The target is a cobaltochelatase subunit from an unclassified Candidatus Accumulibacter, possibly a single domain of it.

Target sequence: MQPATVVGLQQWAAHVTLDERVLAYAVAIVRASRDTPGLASGAGPRGPIALVRAARARALIGGRGFATPDDVKAVALPALRHRVTPTAEAEIEGLTADELLHSLLERVPAPRL

Starting minibinder sequence: MSEKELKKIMKEFAKLFKRYKEALKKDKNDKKVRKEIKKLENQLYDLIVVLIEYMDDEEINAFIGRAKQ

The two are predicted to dock like this:
């Protein structure tokens, strides 16, 4: 028996499923980061992947086999804070990436599952 | 990031996860317990975001699965 087969079975058992609506929510958050006043640069194409992976990890930490919109929301700031850049105006005003991302999250509707 | 630095982060995650599991057994009507749980969760999420940059999905799922035991 190959070691990769054993590892694969362990990961399959711990696999956290992701509804397509939760994926779309992660994409919507990243897209909104490109259209948020105060952000000069939004998250790039890797942003949704990072967000989904962090959300699935949060679900696993919580003992769940599925990721929810709340998982995505809870990890959005840590997952995206280094993937966005505030404008010079925002920085002068003392606004942080975290504050701008928090405002952004309030505007992006979470899906109902 | 070096292999040694990655292993250090993994050890910190496992240590925090143990504390998190212990905190979940406490009385959640206690405000101090709820604050501890939230703090531990935030620390775990910060570490996860770092770990996913250096581990693929299969590796991260296996690691978290082991840490839960």
């Amino acid at each position: 028996m190959q070691p990769a087969t054993v590892v694969g079975l362990q990961q399959w058992a711990a696999h956290v499923t992701l509804d397509e609506r939760v994926l779309a929510y992660a994409v919507a958050i990243v897209r909104a980061s490109r259209d948020t006043p105060g952000l000069a640069s939004g998250a790039g194409p890797r942003g949704p992947i990072a967000l989904v992976r962090a959300a699935r990890a949060r679900a696993l930490i919580g003992g769940r086999g599925f990721a929810t919109p709340d998982d995505v929301k809870a990890v959005a700031l840590p997952a995206l804070r280094h993937r966005v850049t505030p404008t010079a105006e925002a920085e002068i005003e003392g606004l942080t990436a975290d504050e701008l991302l928090h405002s952004l999250l309030e505007r992006v509707p979470a899906p109902r599952l | 990031m070096s292999e040694k630095e990655l292993k250090k982060i993994m050890k910190e995650f496992a240590k925090l996860f143990k504390r998190y599991k212990e905190a979940l057994k406490k009385d959640k009507n206690d405000k101090k317990v709820r604050k501890e749980i939230k703090k531990l969760e935030n620390q775990l999420y910060d570490l996860i975001v770092v770990l996913i940059e250096y581990m693929d999905d299969e590796e991260i799922n296996a690691f978290i699965g082991r840490a839960k035991q």

All structures and outcomes here come from computation, so the verdicts reflect predicted interfaces and not measured affinities.

The first design combined L44F and E53M. In the starting binder, Leu44 in helix 2 only grazed the target's Ile61, while Glu53, further along that helix, formed a salt bridge with the target's Arg83. The modelled interface deteriorated sharply, and the binder could not be placed with confidence. Methionine cannot pair with arginine's charge, and phenylalanine may have been too bulky, but the two effects could not be separated.

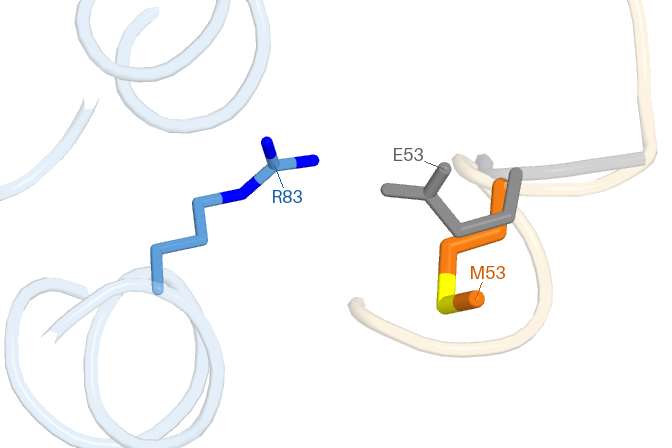
E53M overlaid on the earlier pose near Arg83, with the old side chain gray, the new one orange and target residues blue. Only one of the repeated predictions is pictured each time, with dashes for its possible hydrogen bonds; some don't hold up in repeat predictions, and the text doesn't count them.

Next came Y45E and E59T, also on the starting binder. Tyr45 in helix 2 lay against the target's Arg58 and hydrogen-bonded to it, whereas Glu59 in helix 3 made no lasting contact. This design came out far behind in the prediction, with no reliable pose. Glutamate is a chemically reasonable partner for arginine, so the contacts offered no clear explanation.

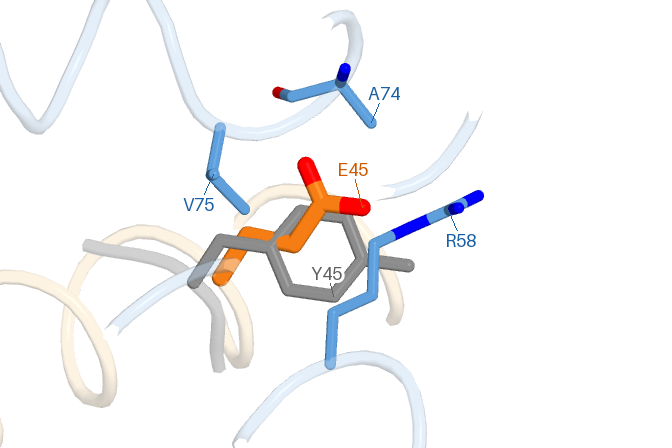
Y45E overlaid on the earlier pose, with the target's Arg58, Ala74 and Val75.

V49G and K68R followed. Val49 in helix 2 rested on the target's Pro78 and Ala79, and Lys68, near the end of helix 3, hydrogen-bonded to the backbone of the target's Leu60. The result was far superior by the score and became the best design so far, carrying both mutations forward. Gly49 just brushed Pro78, and Arg68 lay against the target's Gly63. The binder's Tyr45 also gained contact with Ala74, and its Ile48 with Ile61. Removing the valine side chain may have let helix 2 settle closer, although the arginine could equally have contributed.

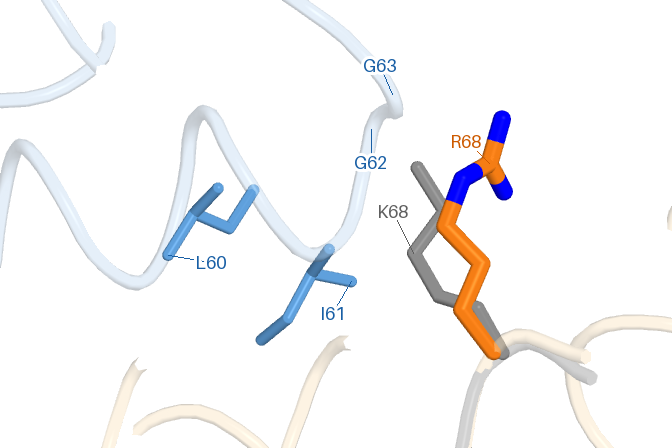
K68R with the old binder overlaid on the new pose, beside target residues Leu60 to Gly63.

D46W and I52D were then made in helix 2. Asp46 formed a salt bridge with the target's Arg81, and Ile52 sat against its Ala50, Arg53 and Ala54, with a backbone hydrogen bond to Arg53. Predicted binding was much weaker, and no dependable pose emerged. The pair removed a charge partner and put a carboxylate against small nonpolar side chains, either of which could have been costly.

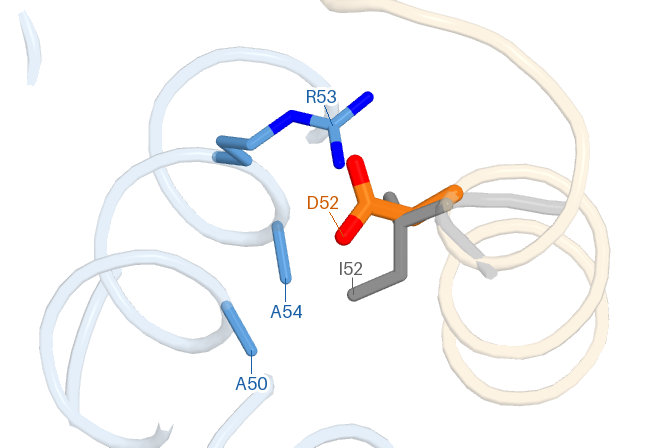
I52D overlaid on the earlier pose, with the target's Ala50, Arg53 and Ala54.

The fifth design paired F17M with R68P. Phe17 in helix 1 touched the target's Ile61, and Arg68 leaned on its Gly63. By the score this was greatly inferior, and the binder's placement was uncertain. Proline seemed the likelier cause, since it lacks arginine's reach and tends to disrupt a helix, while methionine remains a plausible partner for isoleucine.

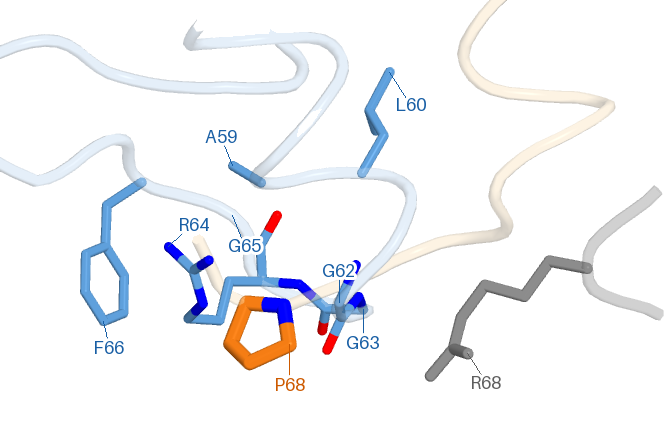
R68P overlaid on the earlier pose, near target residues including Leu60, Gly62 and Gly63.

F17M and Y45E were next tried together. Phe17 contacted the target's Ile61, and Tyr45 by now lay across Arg58, Ile61, Ala74 and Val75, still hydrogen-bonding to Arg58. The modelled interface improved, making this the best design so far, and both mutations were kept. Met17 maintained the Ile61 contact. Glu45 gave up Ile61 but stayed against Arg58, Ala74 and Val75 and formed a salt bridge with Arg58. The binder's Tyr20 now reached Ile61, and its Ile48 reached Arg58.

The new charge pair and the repacking around Ile61 were both plausible sources of the gain. Each mutation had appeared earlier in a design that fared badly, so those outcomes probably reflected the accompanying mutations or, for Y45E, the different parent sequence.

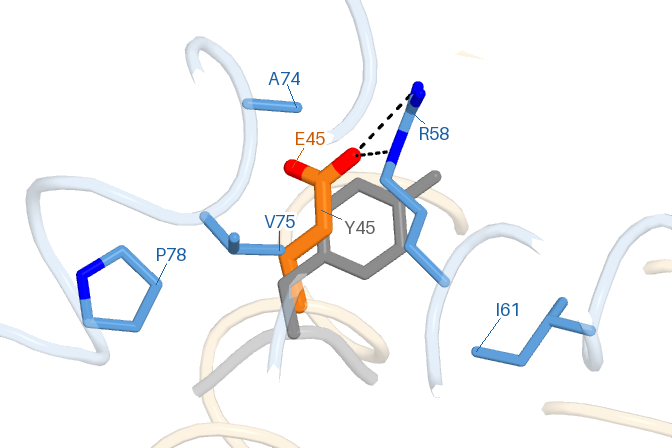
Y45E among the target's Arg58, Ile61, Ala74, Val75 and Pro78.

On this background came M17L and I64V. Met17 touched the target's Ile61, and Ile64 in helix 3 nestled against its Ala57, Leu60 and Ile61. The design fell far behind in the prediction and had no trustworthy pose. Both mutations kept hydrophobic character while shortening the side chain's reach, which suggested that the fit around Ile61 depended on shape as well as greasiness.

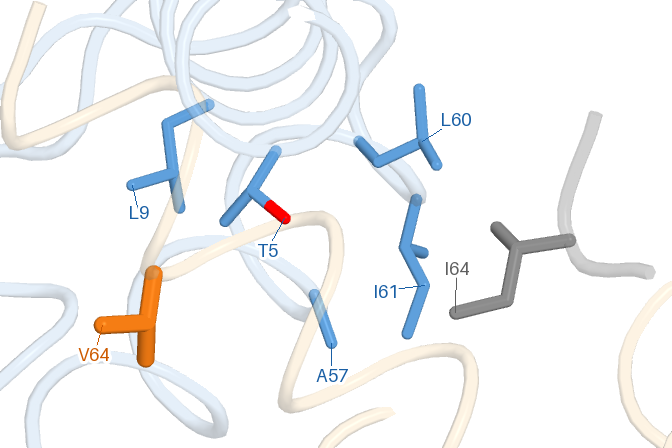
I64V overlaid on the earlier pose, with target residues including Ala57, Leu60 and Ile61.

Another design carried Y20F and R68F. Tyr20 in helix 1 rested on the target's Ile61, while Arg68 spanned its Ile61 and Gly63. The binder was predicted to bind much more weakly, without a convincing placement. A rigid ring may be a poor substitute for a flexible, charged side chain beside the Gly63 loop, though the loss of the tyrosine hydroxyl could also have mattered.

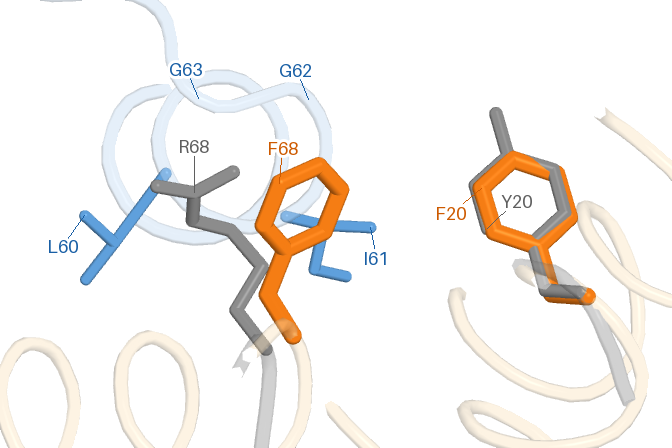
R68F and Y20F overlaid on the earlier pose, beside target residues Leu60 to Gly63.

I52V was then combined with F63L. Ile52 covered the target's Ala50, Arg53 and Ala54, whereas Phe63 in helix 3 had no consistent contact with the target. This design was inferior by the score. Val52 retained Arg53, Ala54 and the backbone hydrogen bond but no longer reached Ala50, and Leu63 stayed off the interface. The binder also lost the contacts of Ile48 with Arg58 and of Arg68 with Gly63. The shorter valine probably loosened the fit, although Leu63 might have altered the binder's own packing.

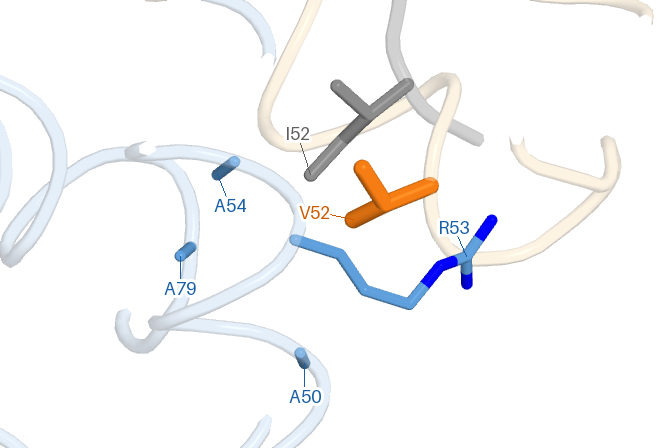
I52V with the target's Ala50, Arg53, Ala54 and Ala79.

The tenth design introduced E53T and I64V. Glu53 was paired with the target's Arg83, and Ile64 sat on its Ala57, Leu60 and Ile61. The modelled interface deteriorated severely, leaving the pose in doubt. Threonine is short and uncharged and could not have kept the salt bridge, while valine offered less surface to the hydrophobic patch. Either loss might have been enough.

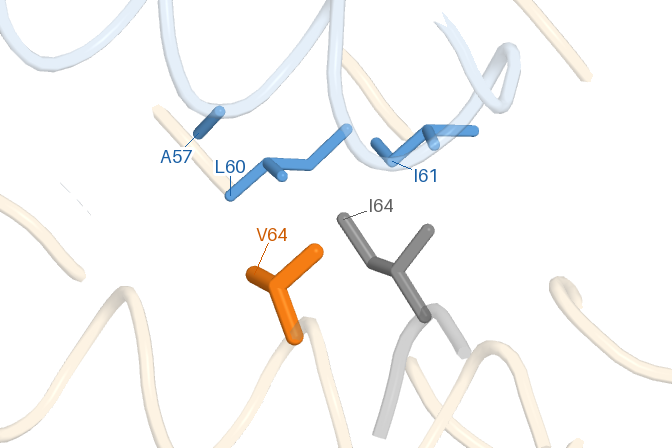
I64V with the target's Ala57, Leu60 and Ile61.

M55A and E58H lay around the turn into helix 3. Met55, in the loop, made a backbone hydrogen bond with the target's Arg53, and Glu58 had no persistent partner on the target. The prediction put this design far behind and gave it no reliable placement. The contacts did not explain this well, because a backbone bond need not depend on the side chain. Methionine may have helped hold the binder's own loop in shape.

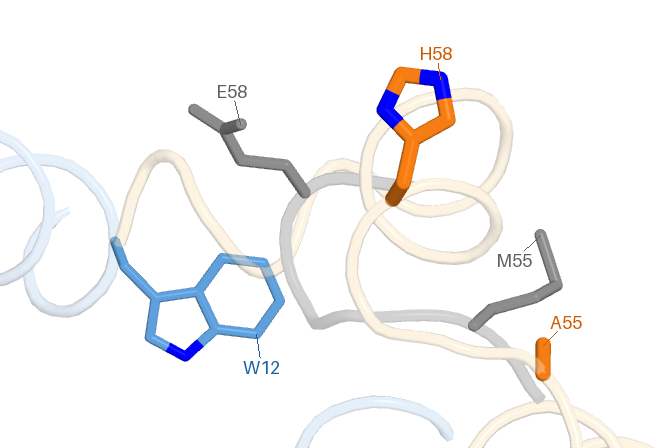
M55A and E58H overlaid on the earlier pose, with the target's Trp12.

A14V was tried alongside I52V. Ala14 in helix 1 made no regular contact with the target, while Ile52 met its Ala50, Arg53 and Ala54. This binder was predicted to bind more weakly. Val14 remained away from the target, and Val52 again kept Arg53 and Ala54 while losing Ala50. Seeing the same loss with a different accompanying mutation strengthened the inference that isoleucine's extra carbon was useful here.

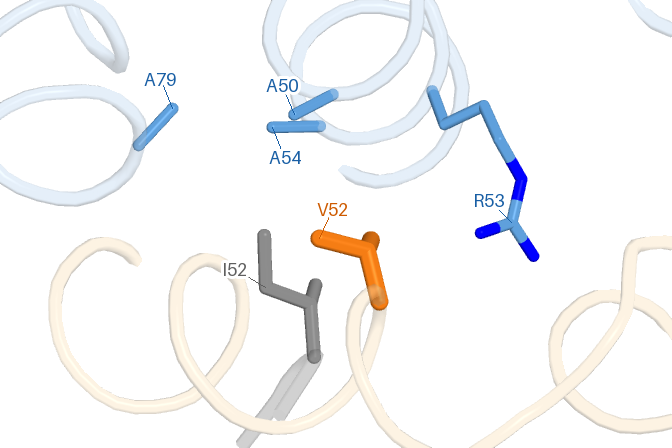
I52V beside the target's Ala50, Arg53, Ala54 and Ala79.

The following design contained L44F and E58K. Leu44 by this stage sat against the target's Ile61, and Glu58 made no stable contact. It proved far inferior by the score, and no pose could be trusted. As in the first design, phenylalanine may have crowded the side chains around Ile61. Lysine also reversed a charge on a binder approaching an arginine-rich surface, which could have added to the cost.

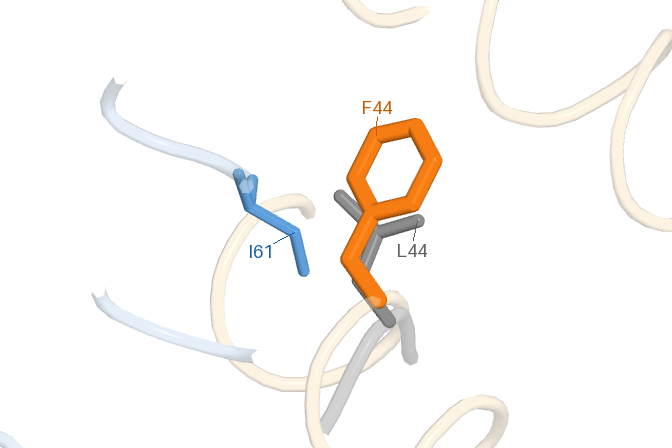
L44F overlaid on the earlier pose, next to the target's Ile61.

I48W and E53S both altered helix 2. Ile48 sat centrally, touching the target's Ala54, Ala57, Arg58 and Ile61, and Glu53 held the salt bridge to its Arg83. A large deterioration of the modelled interface followed, with the binder's position unresolved. Tryptophan was probably too big for so enclosed a site, and serine gave up the charge pair, as methionine and threonine had before it.

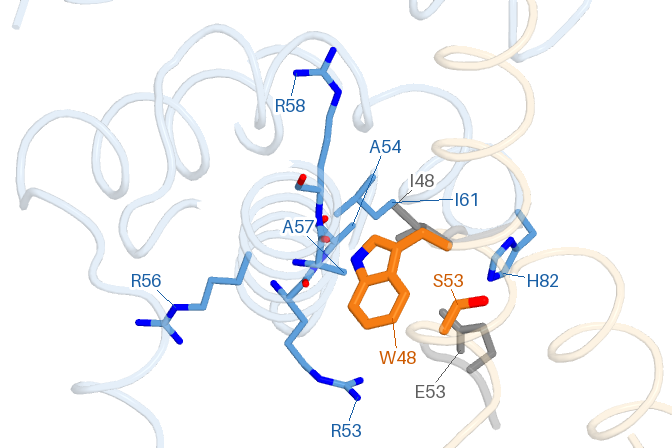
I48W and E53S overlaid on the earlier pose, with target residues including Ala54, Ala57, Arg58 and Ile61.

Then came E45R and G49F. Glu45 formed its salt bridge with the target's Arg58 and touched Ala74 and Val75, while Gly49 lay lightly against Pro78 and Ala79. Binding was predicted to be far weaker, and the model found no convincing arrangement. Arg45 would have faced another positive charge, and Phe49 would have put a large ring where the backbone approached the target, so both were plausible culprits.

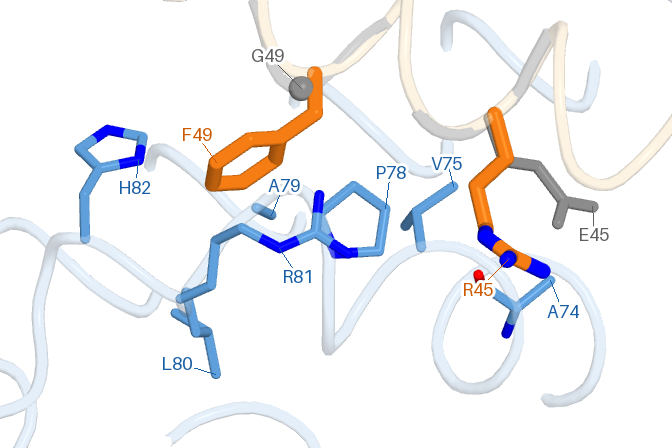
E45R and G49F overlaid on the earlier pose, with target residues including Ala74, Val75, Pro78 and Ala79.

E45I was paired with I64L. Glu45 contacted the target's Arg58, Ala74 and Val75, and Ile64 its Ala57, Leu60 and Ile61. This design finished far behind in the prediction, lacking a dependable pose. Unlike tyrosine or glutamate, isoleucine offers Arg58 no polar group. Leucine has the same volume as isoleucine but branches differently, and may have fitted the patch less well.

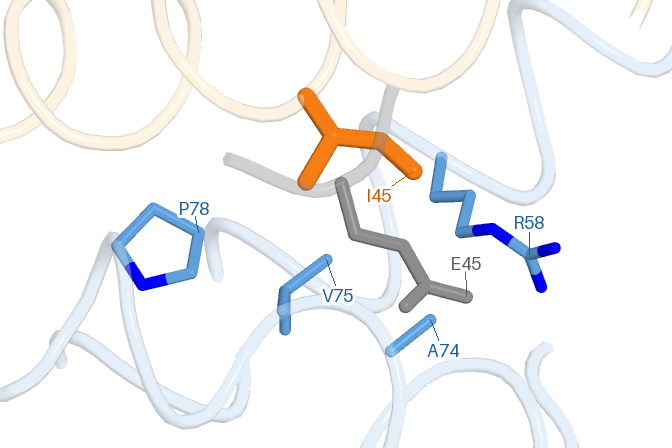
E45I with the target's Arg58, Ala74, Val75 and Pro78.

Y20G and E41G each removed a side chain. Tyr20 lay on the target's Ile61, and Glu41 in helix 2 made only glancing contact with its Arg58. The design was much inferior by the score, with an uncertain pose. Losing the tyrosine would have uncovered part of Ile61, and the added glycines may have destabilized the binder's helices without any compensating gain in fit.

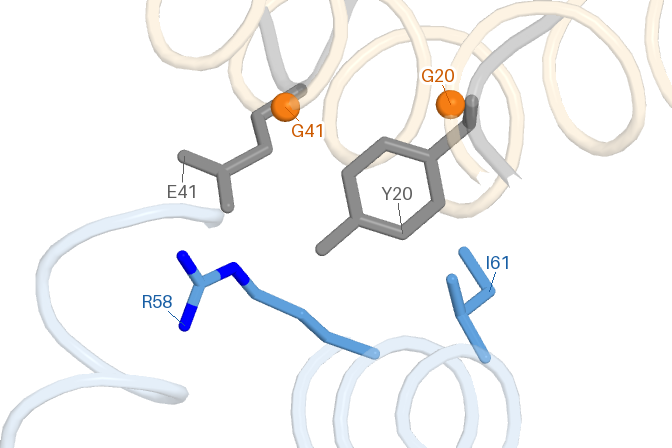
E41G and Y20G overlaid on the earlier pose, with the target's Arg58 and Ile61.

F13Q and D46Y were also tested together. Phe13 in helix 1 pressed on the target's Ile61, and Asp46 was paired with its Arg81. The modelled interface deteriorated greatly, and the binder could not be positioned reliably. Glutamine brought a polar group into a hydrophobic cluster and tyrosine removed a negative charge, so either could have accounted for the result.

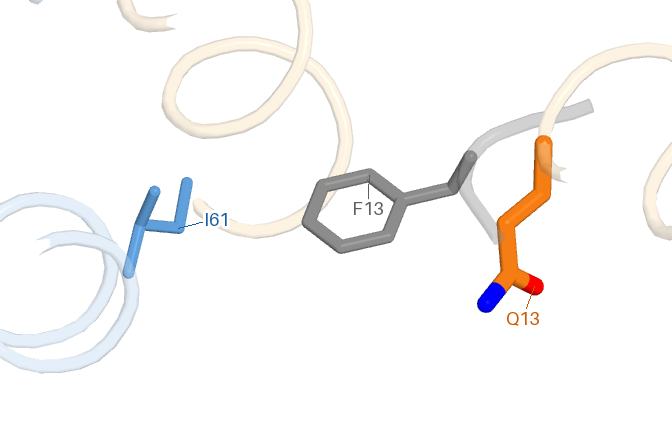
F13Q overlaid on the earlier pose, next to the target's Ile61.

The best design overall was the sixth, carrying F17M, Y45E, V49G and K68R. It had a confidently modelled interface and was predicted to bind far more tightly than the starting binder.

Final sequence: MSEKELKKIMKEFAKLMKRYKEALKKDKNDKKVRKEIKKLENQLEDLIGVLIEYMDDEEINAFIGRARQ

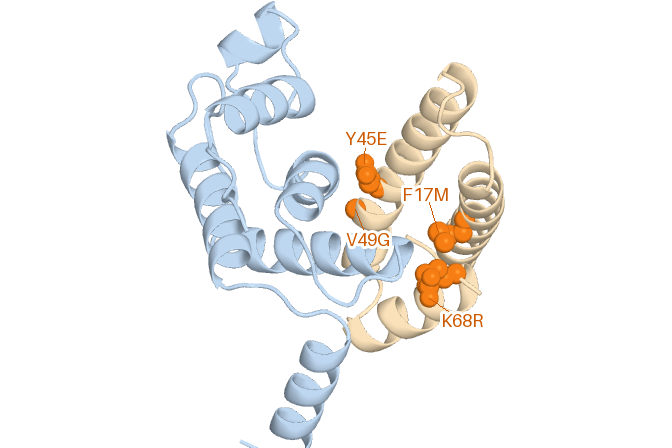
The final complex, with the target pale blue, the binder pale orange and the side chains that differ from the start as orange spheres.

For this target, the predictions favored a closely fitted hydrophobic cluster around its Ile61, supplied by the binder's Phe13, Met17, Tyr20, Leu44, Ile48 and Ile64. Isoleucine was preferred to valine at binder position 52, apparently because it reached the target's Ala50. Glycine at 49, facing the target's Pro78 and Ala79, and arginine at 68, beside its Gly63, together gave the largest gain.

Around that core, the predictions favored acidic side chains opposite the target's arginines: Glu45 with Arg58, Asp46 with Arg81, Glu53 with Arg83 and Asp57 with Arg53, although Asp57 was never varied. They disfavored designs that removed these charges, put large rings at binder positions 44, 48 or 49, replaced Arg68 with proline or phenylalanine, or shortened, reshaped or added polarity to the final hydrophobic cluster. Since every design changed two residues at once, these preferences remain inferences from pairs of mutations.